Scientist: The target is mitochondrial acyl carrier protein 2 from Magnoliopsida: MAARGAMLRYLRVNVNPTIQNPRECVLPFSILLRRFSEEVRGSFLDKSEVTDRVLSVVKNFQKVDPSKVTPKANFQNDLGLDSLDSVEVVMALEEEFGFEIPDNEADKIQSIDLAVDFIASHPQAK

The starting nanobody, numbered sequentially along its chain, is: QVQLVESGGALVQPGGSLRLSCAASGRDFSELRMRWYRQAPGKEREWVAYISRGGRRILYEDSVKGRFTISRDDARNTVYLQMNSLKPEDTAVYYCAAIEGYLSSSRDYWGQGTQVTVSS

Predicted complex (target, then binder):
């Protein structure tokens, strides 16, 4: 199993001379596994932290009644937000967590719990 | 504090084109999220177009999609609305709005509007 070599982007990048004798330049296996984990999965935020930050962003949104903001609140049905408002909430979340959400994924984020699940599973969220 | 001034509204024939401008003053425009709204006679004000900070995300109301284009020029502190294939239904006062804040706070700023009339 060439898991480290099966990272296809490494193989294409590695037409370079740096990895010709893999034994000489091979990092210890434990260090290599940790690096692959970080590159593939990234550093996931704690779901409790994500929940608190998502709730805070939504409560501070202009049209939102903070008393209606619950961990499972639906943007349209519970918070009364229209489609532009929902997109702006998602964009405020992008700014809060420091990463971009693709448009097709942003369209699926229709509630606070869906936002939390997406962000907590995203390795680039900060 | 932000001041917004719209310009470019005019009388045009159906099928024509028009470009609206909204000049912002009072702070760094690059930190503002910008919207265009319109209000036709006897109707409620409705959202038309949106452009985020840096222009990364752009959205349009369904009835103008494919005909209107929002853009921004951060060096000139200006947002534009290019309106093509204009219809009588597009007749309205067009307003520019800006939203300020990391928290999407309730700080909205509005221009005074510019009249667009589409008729033969």
């Amino acid at each position: 199993m060439a898991a480290r070599g099966a990272m296809l982007r490494y193989l294409r990048v590695n037409v370079n001379p740096t990895i010709q004798n893999p034994r000489e330049c091979v990092l210890p296996f434990s260090i290599l596994l940790r690096r692959f984990s970080e590159e593939v999965r990234g550093s996931f935020l704690d779901k409790s932290e994500v929940t608190d930050r998502v709730l805070s962003v939504v409560k501070n949104f202009q049209k939102v009644d903070p008393s209606k903001v619950t961990p499972k609140a639906n943007f349209q049905n519970d918070l009364g937000l229209d489609s532009l408002d929902s997109v702006e909430v998602v964009m405020a979340l992008e700014e809060e967590f420091g990463f971009e959400i693709p448009d097709n994924e942003a369209d699926k984020i229709q509630s606070i719990d869906l936002a939390v699940d997406f962000i907590a599973s995203h390795p680039q969220a900060k | 504090q932000v001041q917004l001034v719209e310009s470019g509204g005019a009388l045009v024939q159906p099928g024509g084109s028009l470009r609206l401008s909204c000049a912002a003053s009072g702070r760094d425009f690059s930190e503002l999220r910008m919207r265009w709204y319109r209000q036709a006679p006897g109707k409620e004000r409705e959202w038309v177009a949106y452009i985020s900070r840096g222009g990364r995300r752009i959205l349009y109301e369904d009835s103008v999609k494919g005909r209107f284009t929002i853009s921004r020029d951060d060096a000139r502190n200006t947002v534009y609305l290019q309106m093509n294939s204009l219809k009588p239904e597009d007749t309205a006062v067009y307003y520019c709005a800006a939203i300020e804040g990391y928290l999407s706070s309730s700080r909205d700023y509005w221009g005074q509007g510019t009249q667009v009339t589409v008729s033969s």

All structures and binding changes here are computational predictions, not measurements.

What is the net effect on binding of G54S+L103G?

Colleague: A predicted net loss, so the starting design remains the running best. Binder L103, in CDR3, rests against target N60, while G54 in CDR2 has no steady partner. The mutant cannot be placed reliably. Losing the leucine side chain may cost packing, but either replacement could be responsible.

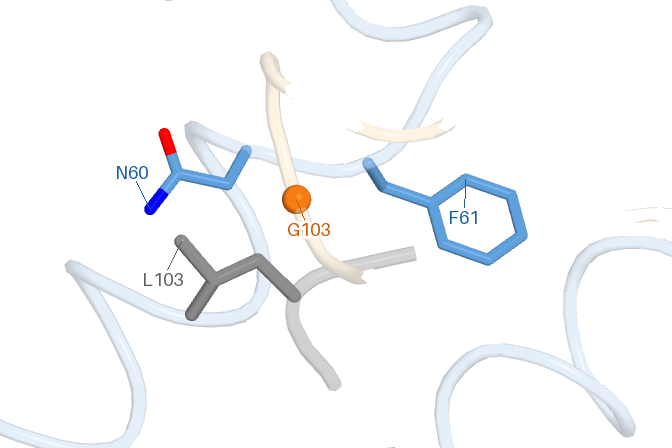
L103G is overlaid on the earlier pose near target N60 and F61, with the old side chain gray, the new residue orange and the target's residues blue. Only one of the repeated predictions is pictured each time, with dashes for its possible hydrogen bonds; the discussion ignores those that don't recur across predictions.

Scientist: Would Y50M+S106M help or hurt the interaction?

Colleague: Help, the model says, making this the running best. In CDR2, methionine keeps the tyrosine's contacts with target L84 and M91 and trades E88 for V87, so a flexible, nonpolar chain may suit this hydrophobic patch. In CDR3, position 106 loses a glancing contact with target Q62. Neighboring contacts shift too, and neither replacement earns the credit alone.

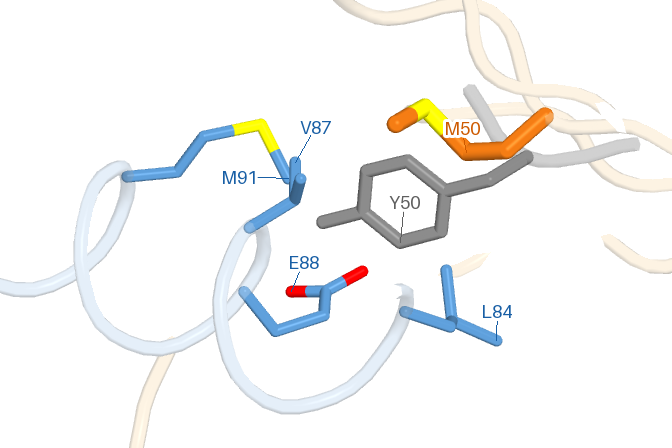
Y50M is shown with target L84, V87, E88 and M91.

Scientist: What would you expect R56F+R57K to do to binding strength?

Colleague: Probably weaken it greatly. These CDR2 arginines face an acidic cluster: R56 forms salt bridges with target E94 and E100, and R57 with E94 and D103. Both also hydrogen-bond to the target's I101 backbone. No dependable pose emerges, perhaps because phenylalanine removes a charge and lysine offers fewer hydrogen bonds.

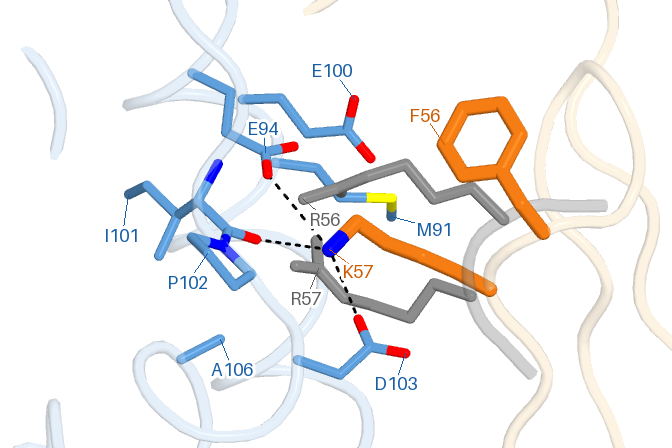
R56F+R57K is shown with target residues including E94, E100, I101 and D103.

Scientist: Does the E31R mutant retain less affinity than the running best?

Colleague: No, its predicted affinity is about the same, and it is not kept. Neither side chain at this CDR1 position steadily touches the target, which may be why reversing the charge matters little.

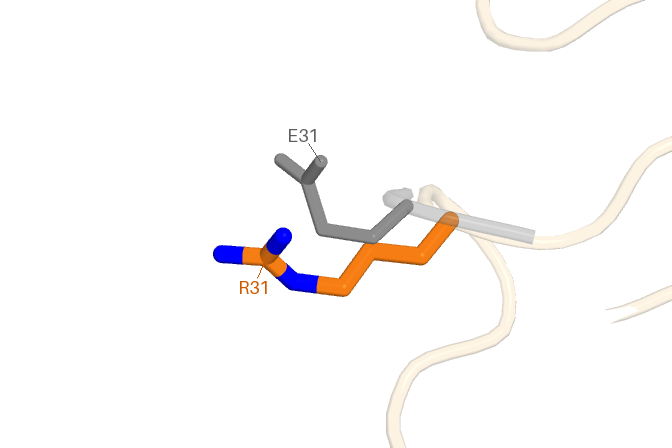
E31R is shown with no target residue close enough to draw.

Scientist: Which direction does binding move with R35M+Y102M?

Colleague: Sharply downward, in the prediction. R35 in CDR1 lies against target L84 and pairs with E88, while Y102 in CDR3 covers target M91, A92 and E95. The mutant's placement is uncertain. Methionine supplies neither a charge nor a broad ring, so both losses may count.

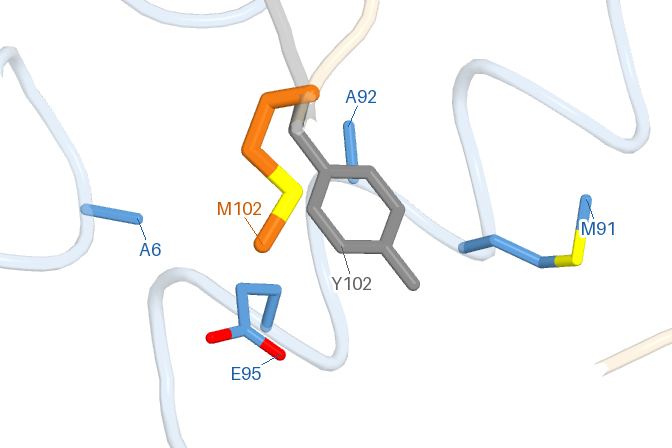
Y102M is overlaid on the earlier pose near target A6, M91, A92 and E95.

Scientist: What is the net effect of altering the running best with R35K+S52L?

Colleague: A large net loss in computed binding, with no trustworthy pose. Lysine keeps the charge but may not reproduce arginine's salt bridge to target E88. S52 in CDR2 only grazes target M91, and a bulkier leucine might crowd that spot. The two effects cannot be separated.

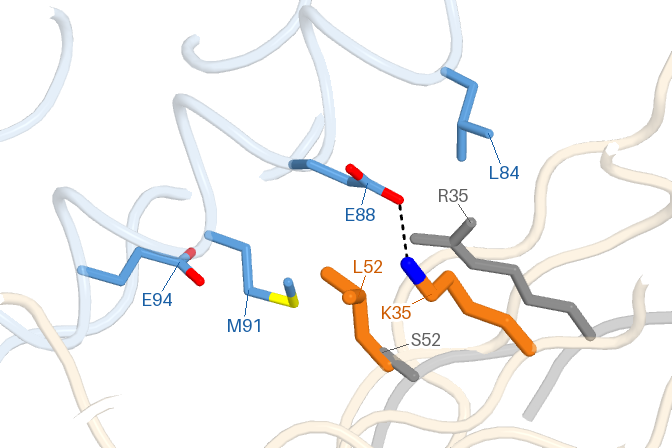
R35K+S52L is shown with target L84, E88, M91 and E94.

Scientist: Would D108L help or hurt?

Colleague: It is predicted to help, and joins Y50M+S106M in the running best. This CDR3 position has no steady target contact before or after. However, binder L103 gains packing against target E88 and V89, and binder S104 gains a hydrogen bond to the target's N60 backbone. The loop may settle differently, or shedding a negative charge may suit this acidic surface.

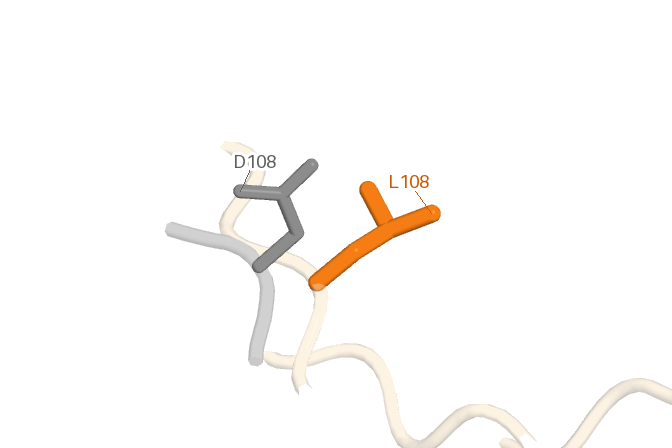
D108L is shown with no target residue within drawing range.

Scientist: What do you expect R53E to do to binding, if anything?

Colleague: Probably next to nothing, so the running best stands. R53 in CDR2 forms a salt bridge with target E95, and glutamate loses it without finding another partner. That bridge appears dispensable, perhaps because water competes well for those charges.

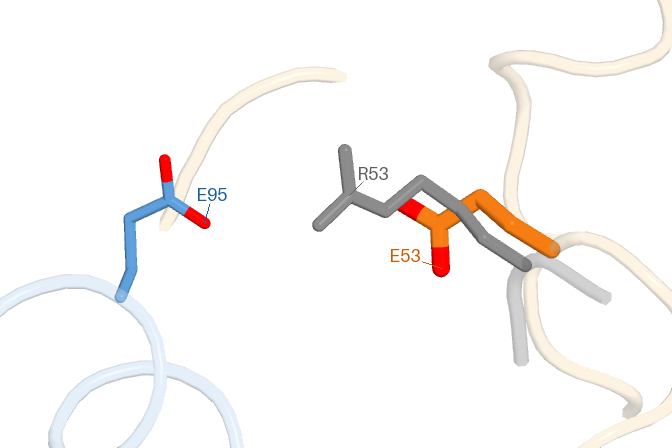
R53E is shown with target E95.

Scientist: Does R57K+G101A retain less affinity than the running best?

Colleague: Yes, far less is predicted. Binder R57 touches target V87, bridges E94 and D103, and bonds to the I101 backbone, a network lysine may be unable to span. G101 in CDR3 has no steady contact, though alanine could restrict the loop. The mutant has no reliable pose. Both mutants containing R57K fare badly, but neither isolates it.

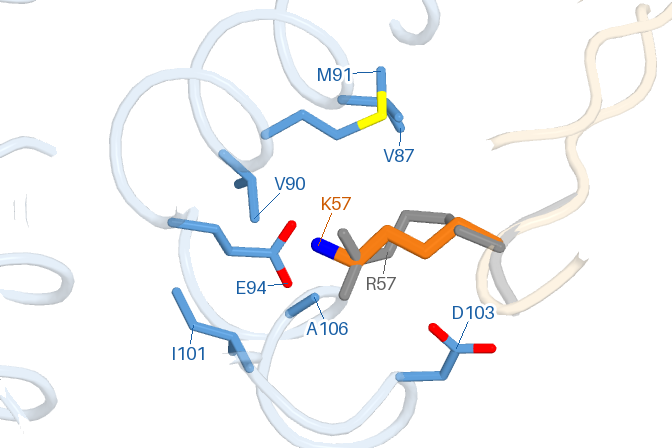
R57K is overlaid on the earlier pose near target residues including V87, E94, I101 and D103.

Scientist: Which way does binding move with L59I+I99V?

Colleague: Upward in the model, and both replacements enter the running best. In CDR2, isoleucine keeps leucine's contacts with target L84 and V87 but drops S83. Position 99 in CDR3 has no steady partner either way. Binder M50 also loses target V87, and binder S104 its hydrogen bond to N60, so the contacts do not explain the gain.

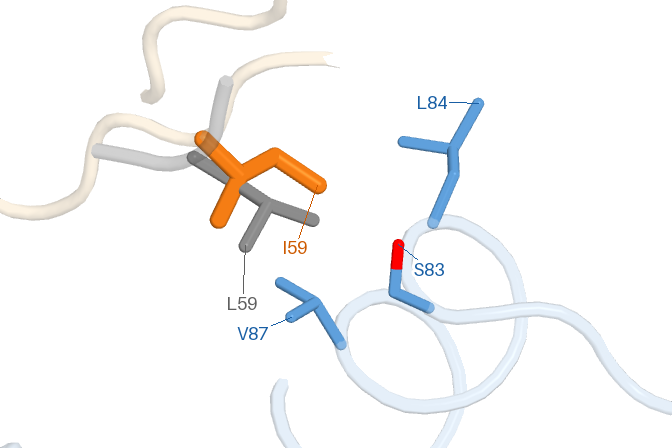
L59I is shown with target S83, L84 and V87.

Scientist: What is the net effect of M50L?

Colleague: A net loss in predicted binding, so methionine stays. Both side chains sit against target L84 and M91, leaving no lost contact to blame. Possibly the unbranched methionine fits this surface more comfortably than branched leucine.

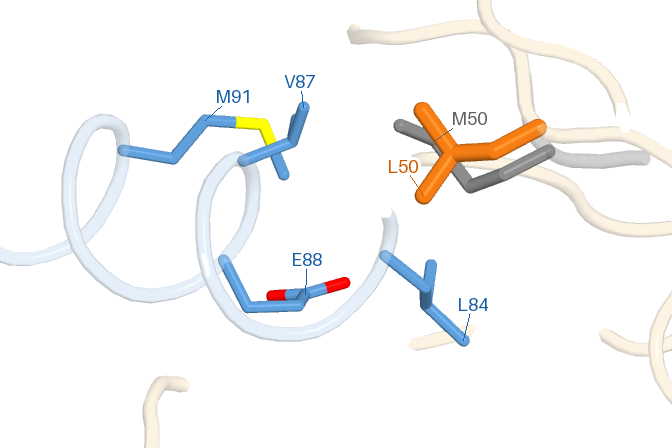
M50L is shown with target L84, V87, E88 and M91.

Scientist: Would I59T+Y102A help or hurt the interaction?

Colleague: Hurt, according to the prediction. The smaller, more polar threonine loses target L84 and only brushes V87. Alanine gives up the tyrosine's packing against target M91, A92 and E95. Other binder residues pick up contacts, but apparently too little to offset shrinking these side chains.

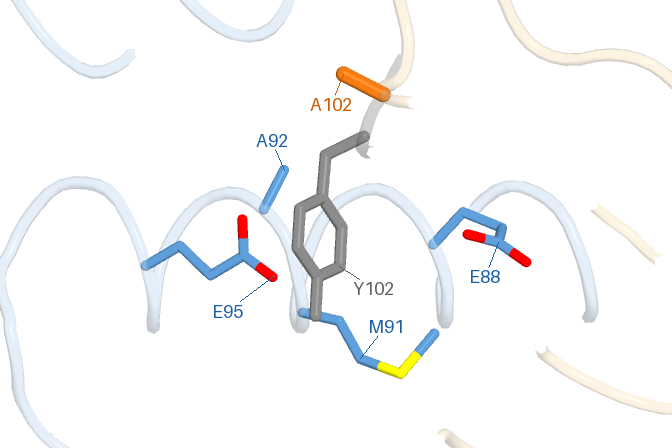
Y102A is shown with target E88, M91, A92 and E95.

Scientist: What would you expect from R56I+L103F?

Colleague: Probably much weaker binding. Isoleucine loses the salt bridges to target E94 and E100 and merely skims D103. On the binder, F103 keeps leucine's contacts with target V57, F61, E88, V89 and A92 and adds N60. That points toward the lost arginine, although a cost from the larger ring cannot be excluded.

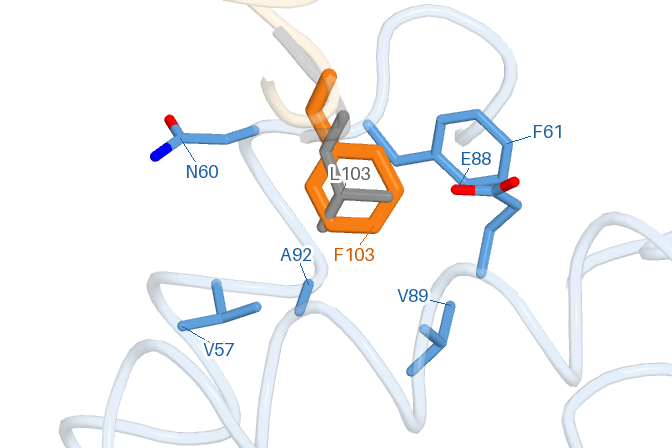
L103F is shown with target V57, N60, F61, E88, V89 and A92.

Scientist: Does E31R, made on the present running best, retain less affinity?

Colleague: No, modelled affinity is again about level, and E31 stays. The position still has no steady partner. Binder I59 loses contact with target L84, and binder L103 with target E88, at no evident cost.

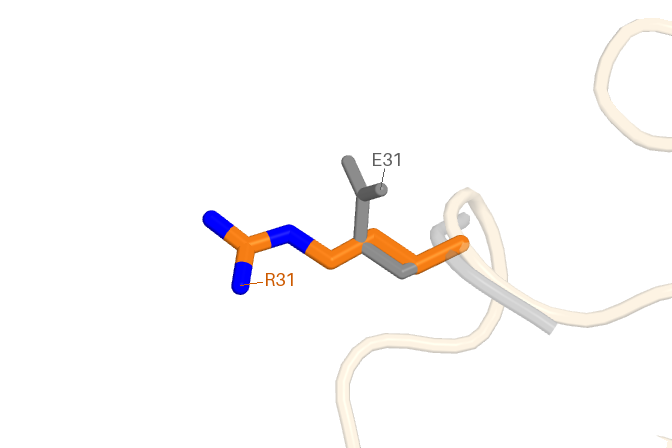
E31R is shown with no target residue near enough to include.

Scientist: Which direction does binding move with R53K?

Colleague: It stays roughly flat in the prediction, so R53 remains. Lysine preserves the salt bridge to target E95. Since glutamate does about as well without that bridge, this position seems fairly indifferent to charge.

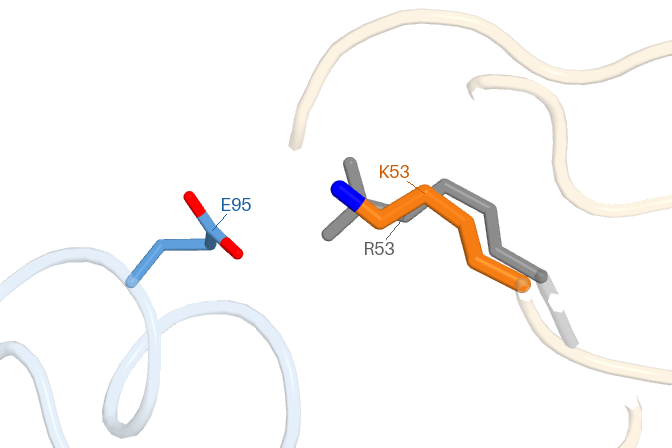
R53K is shown with target E95.

Scientist: What is the net effect of R56L+R57L?

Colleague: A large predicted loss. Binder L56 only grazes target E100 and D103, while L57 lies against target V87, M91 and D103. The salt bridges from both positions disappear, along with the hydrogen bond to the target's I101 backbone. Nonpolar packing seems a poor substitute for charge pairing here.

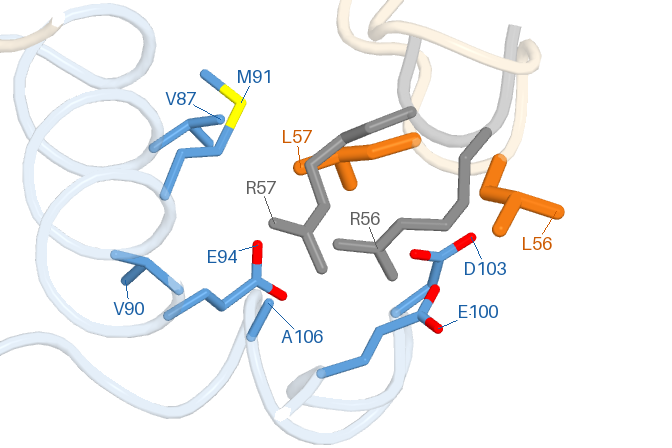
R56L+R57L is shown with target residues including V87, M91, E94, E100 and D103.

Scientist: Would R35N help or hurt?

Colleague: Hurt, by the model's estimate. The short, neutral asparagine loses the salt bridge to target E88 and hardly reaches L84. Binder L103 also slips off target E88 and V89. As a lone replacement, this shows more directly that position 35 matters, probably through arginine's reach and charge.

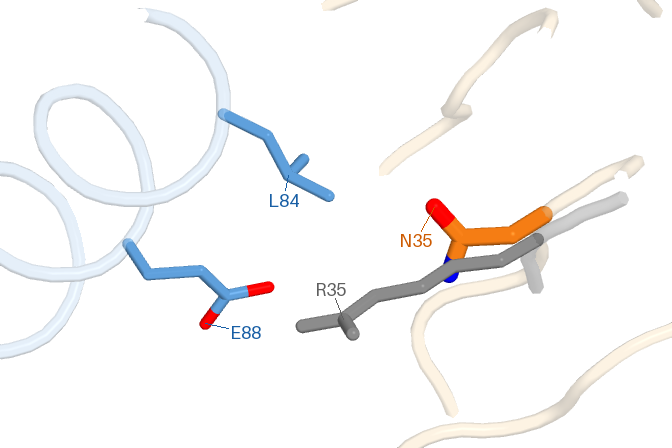
R35N is shown with target L84 and E88.

Scientist: Which design is best overall?

Colleague: The one carrying Y50M+L59I+I99V+S106M+D108L. It is predicted to bind far better than the start, with moderate confidence in its interface. Its sequence is: QVQLVESGGALVQPGGSLRLSCAASGRDFSELRMRWYRQAPGKEREWVAMISRGGRRIIYEDSVKGRFTISRDDARNTVYLQMNSLKPEDTAVYYCAAVEGYLSSMRLYWGQGTQVTVSS

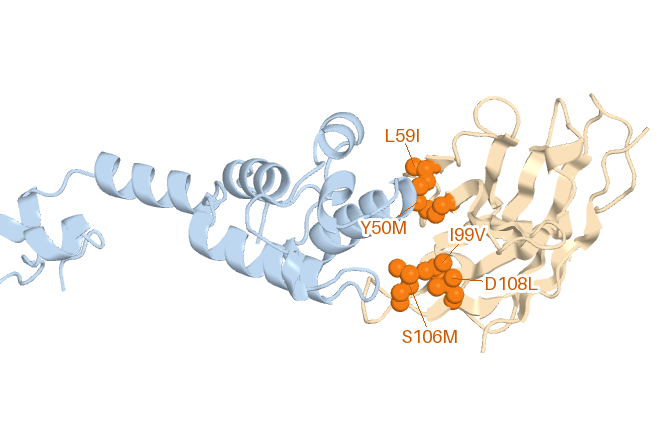
The final complex shows the target in pale blue and the binder in pale orange, with side chains that differ from the start as orange spheres.

Scientist: What does this target want from a binder?

Colleague: The predictions favor nonpolar packing on its helices, flanked by arginines that meet its acidic residues. Binder R35 pairs with target E88, and binder R56 and R57 engage the target's E94, E100 and D103 cluster.

For packing, they favor methionine over leucine at binder position 50, against target L84 and M91. Evidence from paired replacements also suggests an aliphatic chain at 59 for target L84 and V87, a broad side chain such as tyrosine at 102 for target M91 and A92, and leucine at 103 for target V57, F61 and V89. Leucine is preferred to aspartate at binder 108 despite making no steady contact, while positions 31 and 53 tolerate charge reversal.

The changes to avoid, on these predictions, are replacing the binder's arginines at 35, 56 and 57, and shrinking its packing side chains at 59, 102 and 103.